# Substitutions in a nanobody against a single-stranded DNA-binding protein

The starting design is a 122-residue nanobody modelled against a single-stranded DNA-binding protein from Acidimicrobiaceae. All structures and outcomes here are computed predictions, untested by experiment.

Target: MRSNTTTTMTAAMAASRQSRGESVNQVTLIGRLISSPDLRETPSGKHVTTVRIAVQAGYHSGFFDVVLWGQAAEFATRYLTKGRLVYVAGRLNSRQWHATDASTRRTVEIVANRLQALSRKSAPAAPAA

Starting nanobody: QVQLQESGGGSVQAGGSLKLSCAASGRFEGAYLMGWFRQAPGQDREFVATILDSGFTEYADSVKGRFTISRDNAKNTGYLQMNSLKPEDTAVYYCAAVPLTYDADGTILEYWGQGTQVTVSS

Predicted complex (target, then binder):
């Protein structure tokens, strides 16, 4: 009977959790979806979608990719569409990858842990005076 | 704080119609869905209908074709038109409002009205 595998996995998981507890990595944005979410499934069966949001900063407008996993992906696909104003909270995720010319490339994305569909702006009634 | 108040309940004979209203007061800080649920004596509360601020609707199978949910976003008021009422529709009807929010820790904020009685006699 081989029971050491469970203990080893538990130790590895504890070490991983320890390394994540030392930093602050938080981002919040309000912006509009530039496209409707498209739900995808990874080979392991996890749901994912990536949405791009347009954010008007007072200095420049920017576009940010927001990655949504699992229930967040399902929520976004069900309730959010192109043009919807949303509040997004999450963390930055920096990924490295190697291009075909062997150079190292870096991509930054937001992994969301909170989404809120915001009210659509109503046209205000014209003031009487 | 958000408060919901239902109105329009009452007694009606089978085949009749009623229109329920749900007025929301207070301030919502985003988009929300409105919905109707009902509870008959000795039963669990069951889903009836929901409507998004966009106008998209969903209905329980038992009421499709007979009930119509609508809302007036300017008045913060939802409505449930109930036609072809049956004795099995007898229940307390509750209005609900649920902000359209995903949170990874599973927190869900729901607002409920006090309920209005609908009685359908044969």
């Amino acid at each position: 009977m081989r029971s050491n595998t469970t203990t080893t996995m538990t130790a590895a998981m504890a070490a991983s959790r320890q390394s994540r507890g030392e930093s602050v990595n938080q981002v919040t944005l309000i912006g509009r979806l530039i496209s409707s979410p498209d739900l995808r499934e990874t080979p392991s069966g996890k749901h994912v979608t990536t949405v791009r949001i347009a954010v008007q900063a007072g200095y420049h407008s920017g576009f940010f990719d927001v990655v949504l996993w699992g229930q967040a992906a399902e929520f976004a696909t069900r309730y959010l569409t192109k043009g919807r104003l949303v509040y997004v909270a999450g963390r930055l995720n920096s990924r490295q990858w190697h291009a075909t010319d062997a150079s190292t490339r870096r991509t930054v994305e937001i992994v969301a842990n909170r989404l809120q569909a915001l009210s659509r702006k109503s046209a205000p009634a014209a003031p009487a005076a | 704080q958000v408060q919901l108040q239902e109105s329009g309940g009452g007694s009606v004979q089978a085949g009749g119609s009623l229109k329920l209203s749900c007025a929301a007061s207070g301030r919502f800080e985003g988009a929300y869905l409105m919905g109707w649920f009902r509870q008959a004596p000795g039963q669990d509360r069951e889903f009836v209908a929901t409507i998004l601020d966009s106008g998209f609707t969903e209905y329980a199978d038992s009421v499709k074709g007979r009930f119509t949910i609508s809302r007036d976003n300017a008045k913060n008021t939802g409505y449930l038109q109930m036609n072809s009422l049956k004795p099995e529709d007898t229940a307390v009807y509750y209005c609900a409002a649920v902000p359209l929010t995903y949170d990874a820790d599973g927190t869900i904020l729901e607002y409920w009205g006090q309920g209005t009685q609908v009685t359908v006699s044969s």

Numbering is sequential along each chain, not by an antibody scheme. The nanobody's CDR3 lies along a target strand, with backbone hydrogen bonds from Leu100, Tyr102 and Ala104 to the target's Ala117, Leu115 and Asn113. Tyr102 also rests against a target helix, while CDR1 meets the strand's end. The binder's Asp53, Glu58 and Asp103 form salt bridges with the target's Arg84, Arg78 and Arg114, respectively.

Substitutions are always in the binder, and each trial is built on and compared with the running best.

## CDR2 and the neighbouring CDR3

Trial 1 makes Asp53→Thr, replacing the CDR2 partner of the target's Arg84. The result is a large predicted loss. The variant cannot be placed reliably, probably because threonine's neutral hydroxyl is a poor substitute for a carboxylate facing arginine.

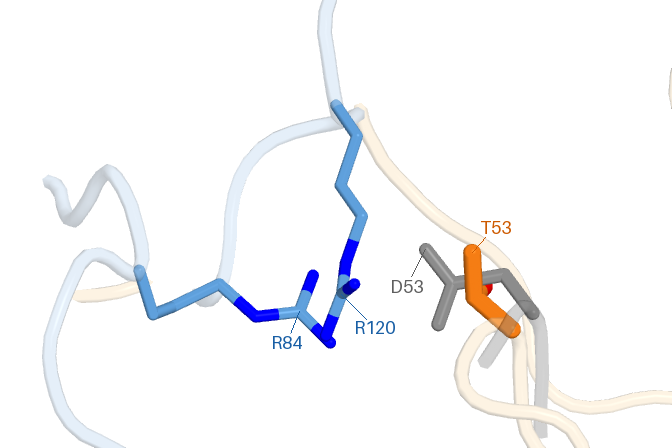
Asp53→Thr overlaid on the earlier pose, with the old side chain gray, the new one orange, and target Arg84 and Arg120 blue. Each close-up shows one of several predicted models, with close polar atoms joined by dashes; the discussion ignores those that don't recur across predictions.

Trial 2, Phe56→Ser, changes a CDR2 residue with no consistent target contact. Predicted binding is improved, and this becomes the running best. Serine makes no lasting contact either, so the interface does not explain the gain.

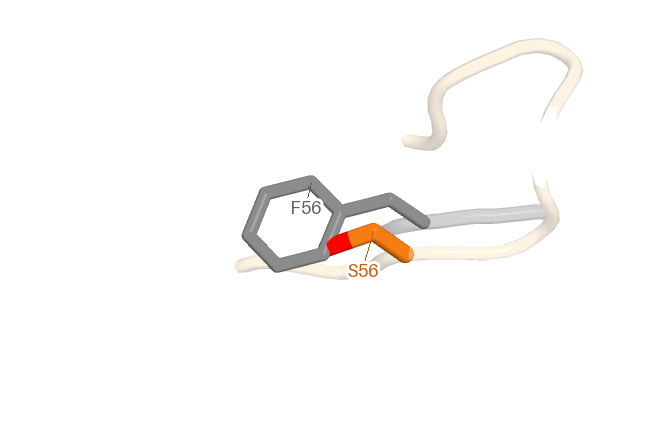
Phe56→Ser, with no target residue near enough to draw.

Trial 3 combines Leu100→Phe + Thr101→Gln + Asp103→Leu in CDR3. Leu100 lies against the target's Tyr79 and Ala117, Thr101 against Gln116, and Asp103 pairs with Arg114. The set is predicted to be severely damaging. No dependable pose emerges; added bulk and the missing negative charge could both contribute.

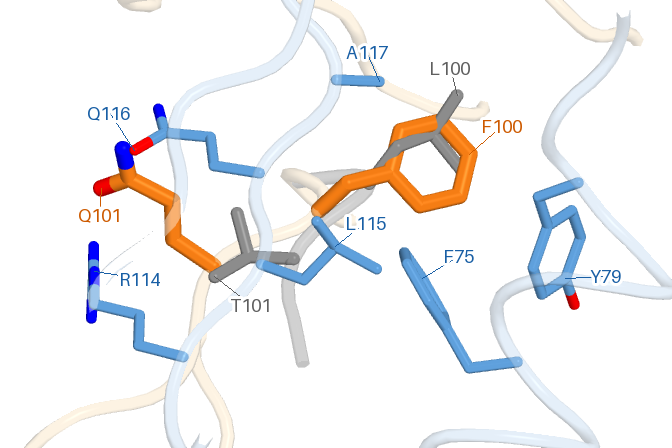
Leu100→Phe and Thr101→Gln overlaid on the earlier pose, near target Tyr79, Gln116 and Ala117.

In trial 4, Asp53→Leu again replaces the partner of the target's Arg84. Predicted binding is sharply reduced, and the placement is uncertain. Leucine resembles aspartate in shape but has no charge, so this result and the threonine one both suggest that the salt bridge matters.

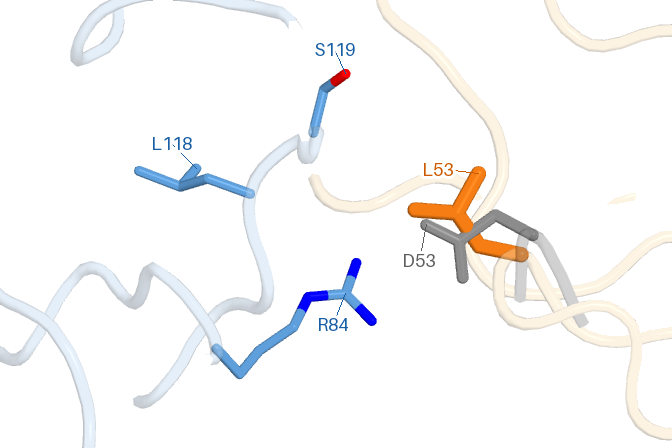
Asp53→Leu overlaid on the earlier pose, near target Arg84, Leu118 and Ser119.

## Between the target's helix and strand

Trial 5 makes Glu58→His + Tyr102→Trp + Ile108→Pro. Glu58 pairs with the target's Arg78, Tyr102 contacts Gln71, Ala72, Phe75 and Asn113, and Ile108 has no regular partner. A large predicted loss follows, with no reliable pose. Removing the acid or constraining CDR3 with proline might be responsible, but the three effects cannot be separated.

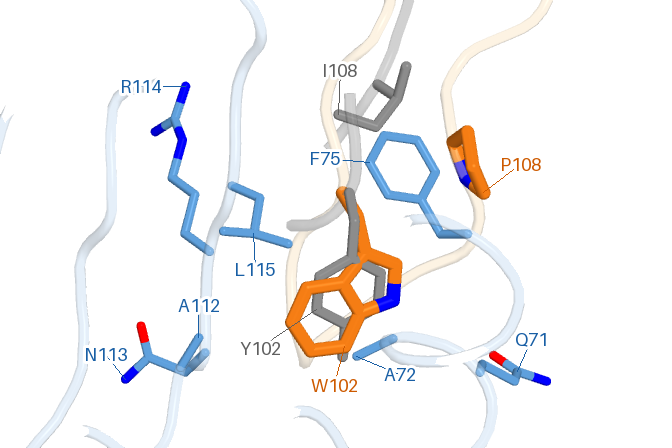
Tyr102→Trp and Ile108→Pro, with target residues including Ala72, Phe75 and Asn113.

Trial 6 is Gly30→Pro + Leu100→Val + Tyr102→Leu. Gly30 in CDR1 only grazes the target's Gln116 through Ser119, while Leu100 sits against Tyr79 and Ala117, and Tyr102 spans helix and strand. Predicted binding is greatly reduced. The binder has no settled position, perhaps because smaller side chains leave gaps or proline restricts a previously flexible backbone.

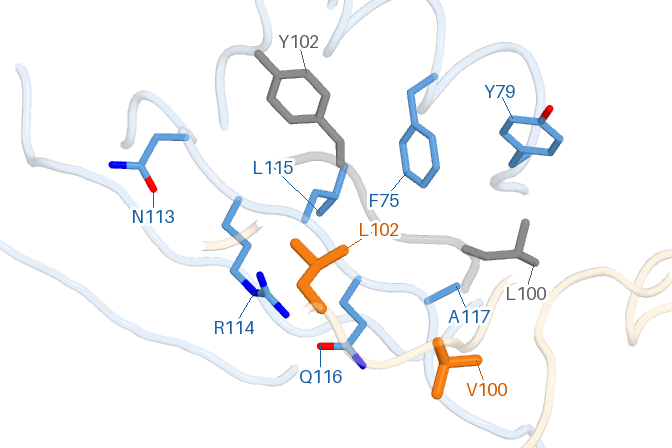
Tyr102→Leu and Leu100→Val overlaid on the earlier pose, near target Phe75, Tyr79 and Ala117.

Trial 7 brings together Ser54→Thr + Thr101→Ile + Tyr102→Trp. Ser54 has no stable contact, Thr101 meets the target's Gln116, and Tyr102 lies between Phe75 and Asn113. The combination is predicted to be advantageous, and all three are carried forward.

Thr54 now brushes the target's Arg84, and Ile101 reaches Arg114 as well as Gln116. Trp102 keeps tyrosine's contacts and adds packing against Ala112, Arg114 and Leu115. Larger nonpolar surfaces plausibly cover the strand better, though no single substitution can be credited. Tryptophan can evidently fit here, which shifts suspicion in trial 5 toward its companions.

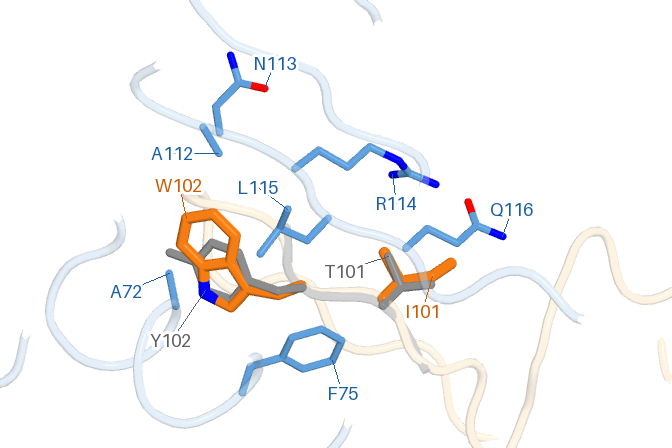
Tyr102→Trp and Thr101→Ile beside target Ala72, Phe75 and Ala112 through Gln116.

Trial 8 makes Leu100→Phe alone, at the residue touching the target's Tyr79 and Ala117. It is predicted to be highly damaging, leaving no trustworthy pose. Leucine's fit seems specific: a rigid ring may disturb the backbone pairing with Ala117. This substitution could also have been enough to cause the loss in trial 3.

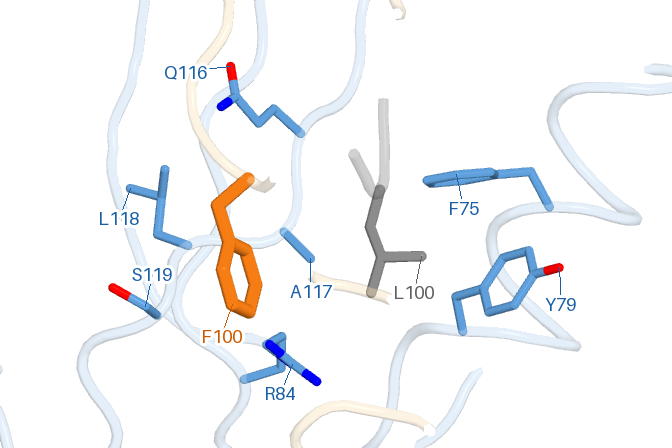
Leu100→Phe overlaid on the earlier pose, near target Phe75, Tyr79 and Ala117.

## CDR1 and the charged rim

Trial 9 makes Glu29→His + Ala31→Leu + Glu58→Arg + Asp103→Phe. Glu29 skims the target's Gln116 and Leu118, Ala31 contacts Ala117 and Leu118, and the other two pair with Arg78 and Arg114. The predicted loss is large.

His29 hydrogen-bonds through its backbone to the target's Gln116, and Leu31 extends to Arg84 and Ser119. However, Arg58 has no lasting contact, Phe103 merely leans on Arg114, and the binder's Trp102 loses Ala112. The new contacts apparently cannot compensate for the lost salt bridges.

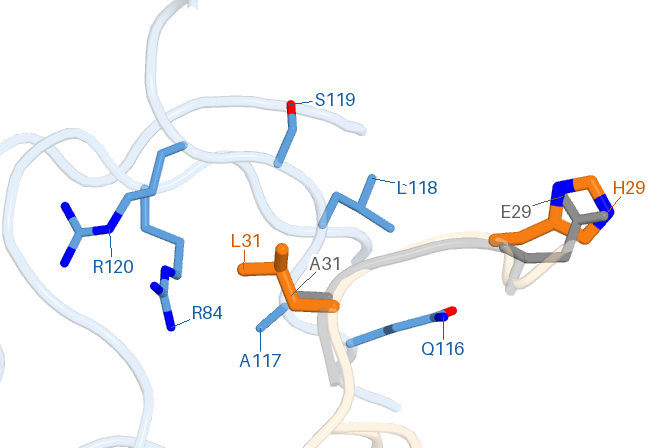
Ala31→Leu and Glu29→His near target Arg84 and Gln116 through Arg120.

Trial 10, Phe28→Ile + Thr57→Ala + Val98→Lys + Gly106→Arg, spans all three CDRs, at positions without consistent target contacts. It yields a predicted gain, and all four join the running best.

Only Arg106 approaches the target, and it sits near Arg114, a like charge. The binder's Ala31 also loses its backbone hydrogen bond to Ala117, and Trp102 its packing against Leu115. These contacts do not account for the gain; an effect on loop shape is possible.

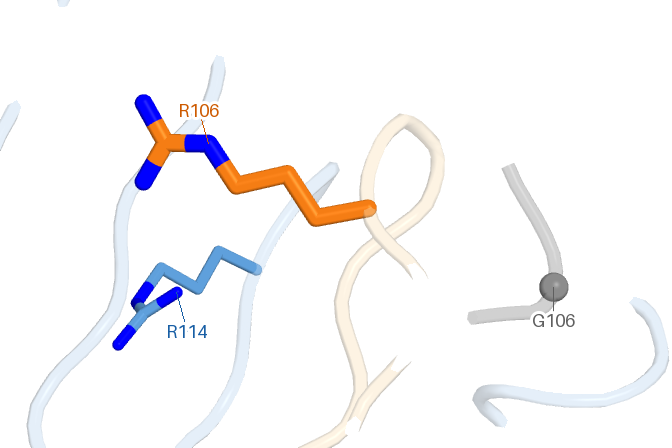
Gly106→Arg near target Arg114, with the old binder overlaid on the new pose.

Trial 11 is Leu52→Thr + Glu58→Ser + Arg106→Trp. Leu52 rests on the target's Tyr79, Glu58 pairs with Arg78, and Arg106 is near Arg114. Predicted binding is much reduced. Thr52 scarcely reaches Tyr79, and neither Ser58 nor Trp106 holds a contact. Lost packing and the lost salt bridge probably outweigh both the relief of repulsion and Ala31's restored hydrogen bond.

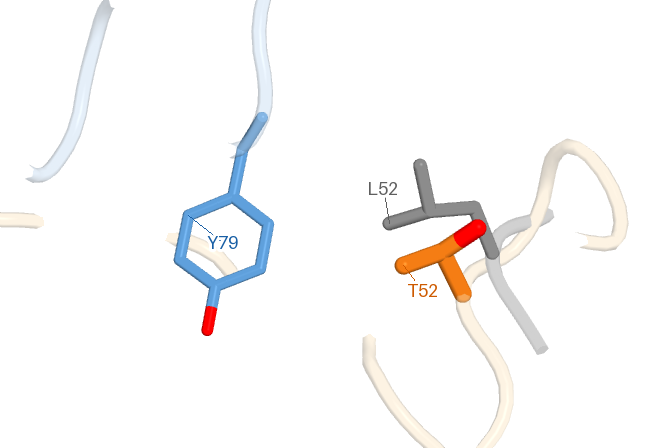
Leu52→Thr beside target Tyr79.

Trial 12 makes Leu33→Glu + Leu52→Arg + Thr54→Phe + Arg106→Trp. Both leucines, in CDR1 and CDR2, now lie against the target's Tyr79, while Thr54 grazes Arg84 and Arg106 neighbours Arg114. The outcome is a heavy predicted loss.

Yet many contacts appear. Glu33 forms a salt bridge with the target's Arg78 and a hydrogen bond to Tyr79, and Phe54 meets Arg84, Arg120 and Lys121. Arg52 bonds to Arg78's backbone but brings a like charge close. Trp106 hardly reaches Arg114, and Ala31 regains its hydrogen bond. Burying charges around Tyr79 may cost more than these contacts repay, although Arg106→Trp, shared with trial 11, could also contribute.

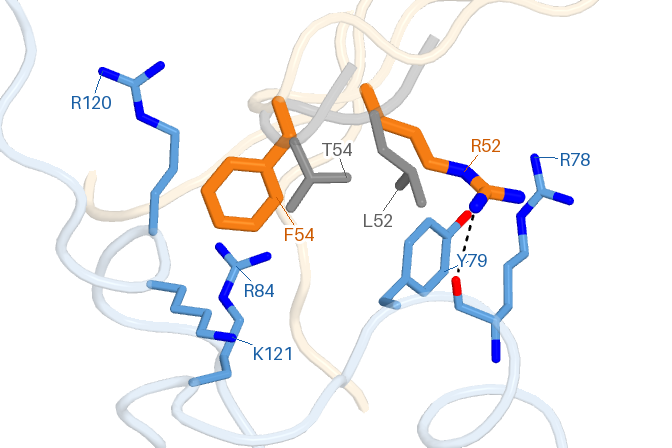
Leu52→Arg and Thr54→Phe near target Arg78, Tyr79, Arg84, Arg120 and Lys121.

Trial 13 combines Gly30→Lys + Asp53→Ser + Asp103→Gln. Gly30 lightly touches the target's Gln116, and the aspartates pair with Arg84 and Arg114. This is predicted to be strongly damaging. Lys30 only brushes Ser119, and Ser53 Arg84, while Gln103 lies against Arg114 and hydrogen-bonds to it. Neutral polar groups seem unable to replace the acids, though the change at position 53 might suffice to explain the loss.

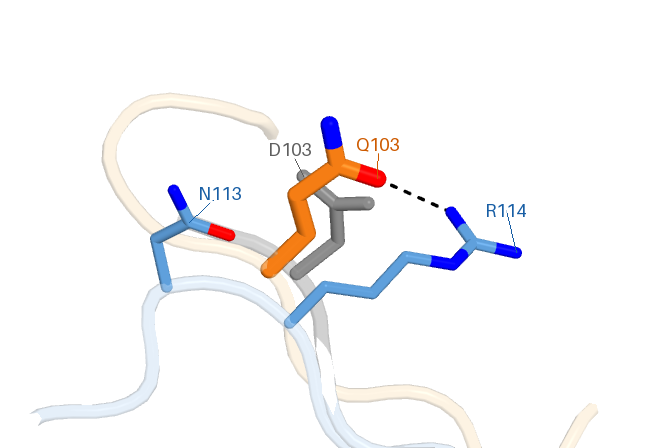
Asp103→Gln beside target Asn113 and Arg114.

## The CDR3 side chains

Trial 14, Trp102→Ala, removes the ring contacting the target's Gln71, Ala72, Phe75 and Ala112 through Arg114. Predicted binding is steeply reduced. Alanine keeps the backbone hydrogen bond to Leu115 but packs only against Ala72 and Phe75. Small additions from the binder's Ala31, Leu100 and Ile101 do not compensate. Because this substitution stands alone, it is good evidence that the large side chain matters beyond the backbone pairing.

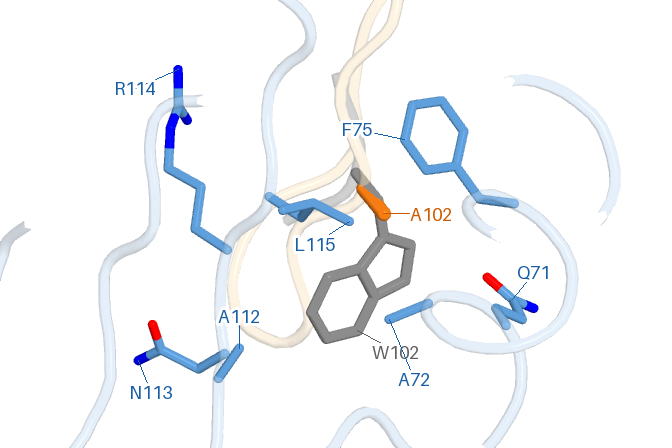
Trp102→Ala among target Gln71, Ala72, Phe75 and Ala112 through Leu115.

Trial 15 makes Glu29→Ser + Leu33→Ile + Leu100→His + Ile101→Leu. Glu29 grazes the target's Gln116, Ile101 lies against it, and both leucines meet Tyr79, with Leu100 also on Ala117. A large predicted loss results, and the pose is unresolved. Histidine is a plausible cause, since every variant replacing Leu100 fares badly, but it is not isolated here.

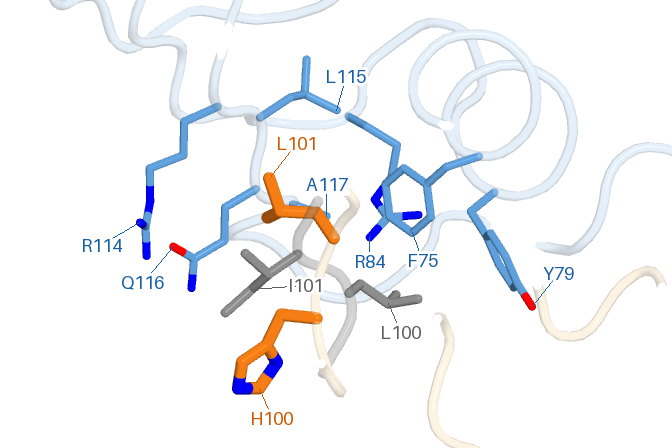
Leu100→His and Ile101→Leu overlaid on the earlier pose, near target Tyr79, Gln116 and Ala117.

## The interface as a whole

The best design overall comes from trial 10 and carries Phe28→Ile + Ser54→Thr + Phe56→Ser + Thr57→Ala + Val98→Lys + Thr101→Ile + Tyr102→Trp + Gly106→Arg. Its interface is confidently modelled, and predicted binding is greatly improved over the start.

Final nanobody: QVQLQESGGGSVQAGGSLKLSCAASGRIEGAYLMGWFRQAPGQDREFVATILDTGSAEYADSVKGRFTISRDNAKNTGYLQMNSLKPEDTAVYYCAAKPLIWDADRTILEYWGQGTQVTVSS

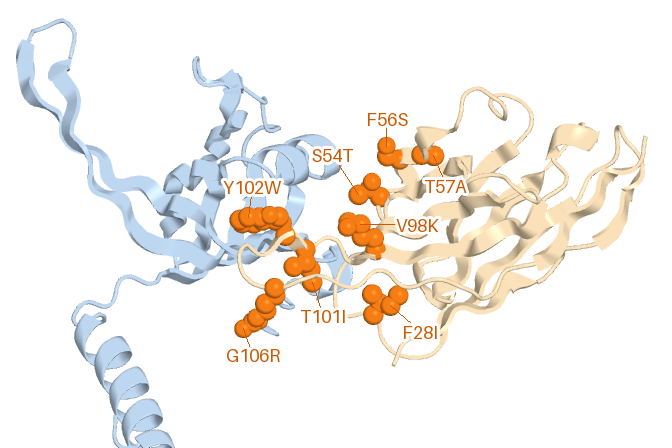
The whole final complex, with the target pale blue, the binder pale orange, and side chains that differ from the start as orange spheres.

The predictions favor a CDR3 whose backbone pairs with the target's Asn113, Leu115 and Ala117. Binder position 102 wants a large aromatic side chain between helix and strand, and position 100 wants leucine against Tyr79 and Ala117. Isoleucine suits position 101, and leucines at 33 and 52 appear to suit Tyr79, though these were changed only in combinations.

Around this core, the predictions favor acids facing the target's arginines: most clearly Asp53 opposite Arg84, and probably Glu58 opposite Arg78 and Asp103 opposite Arg114. They argue against neutralizing those acids, placing a ring at position 100, shrinking position 102 or crowding Tyr79 with charges. Positions outside the interface can also yield predicted gains, while extra contacts alone do not guarantee one.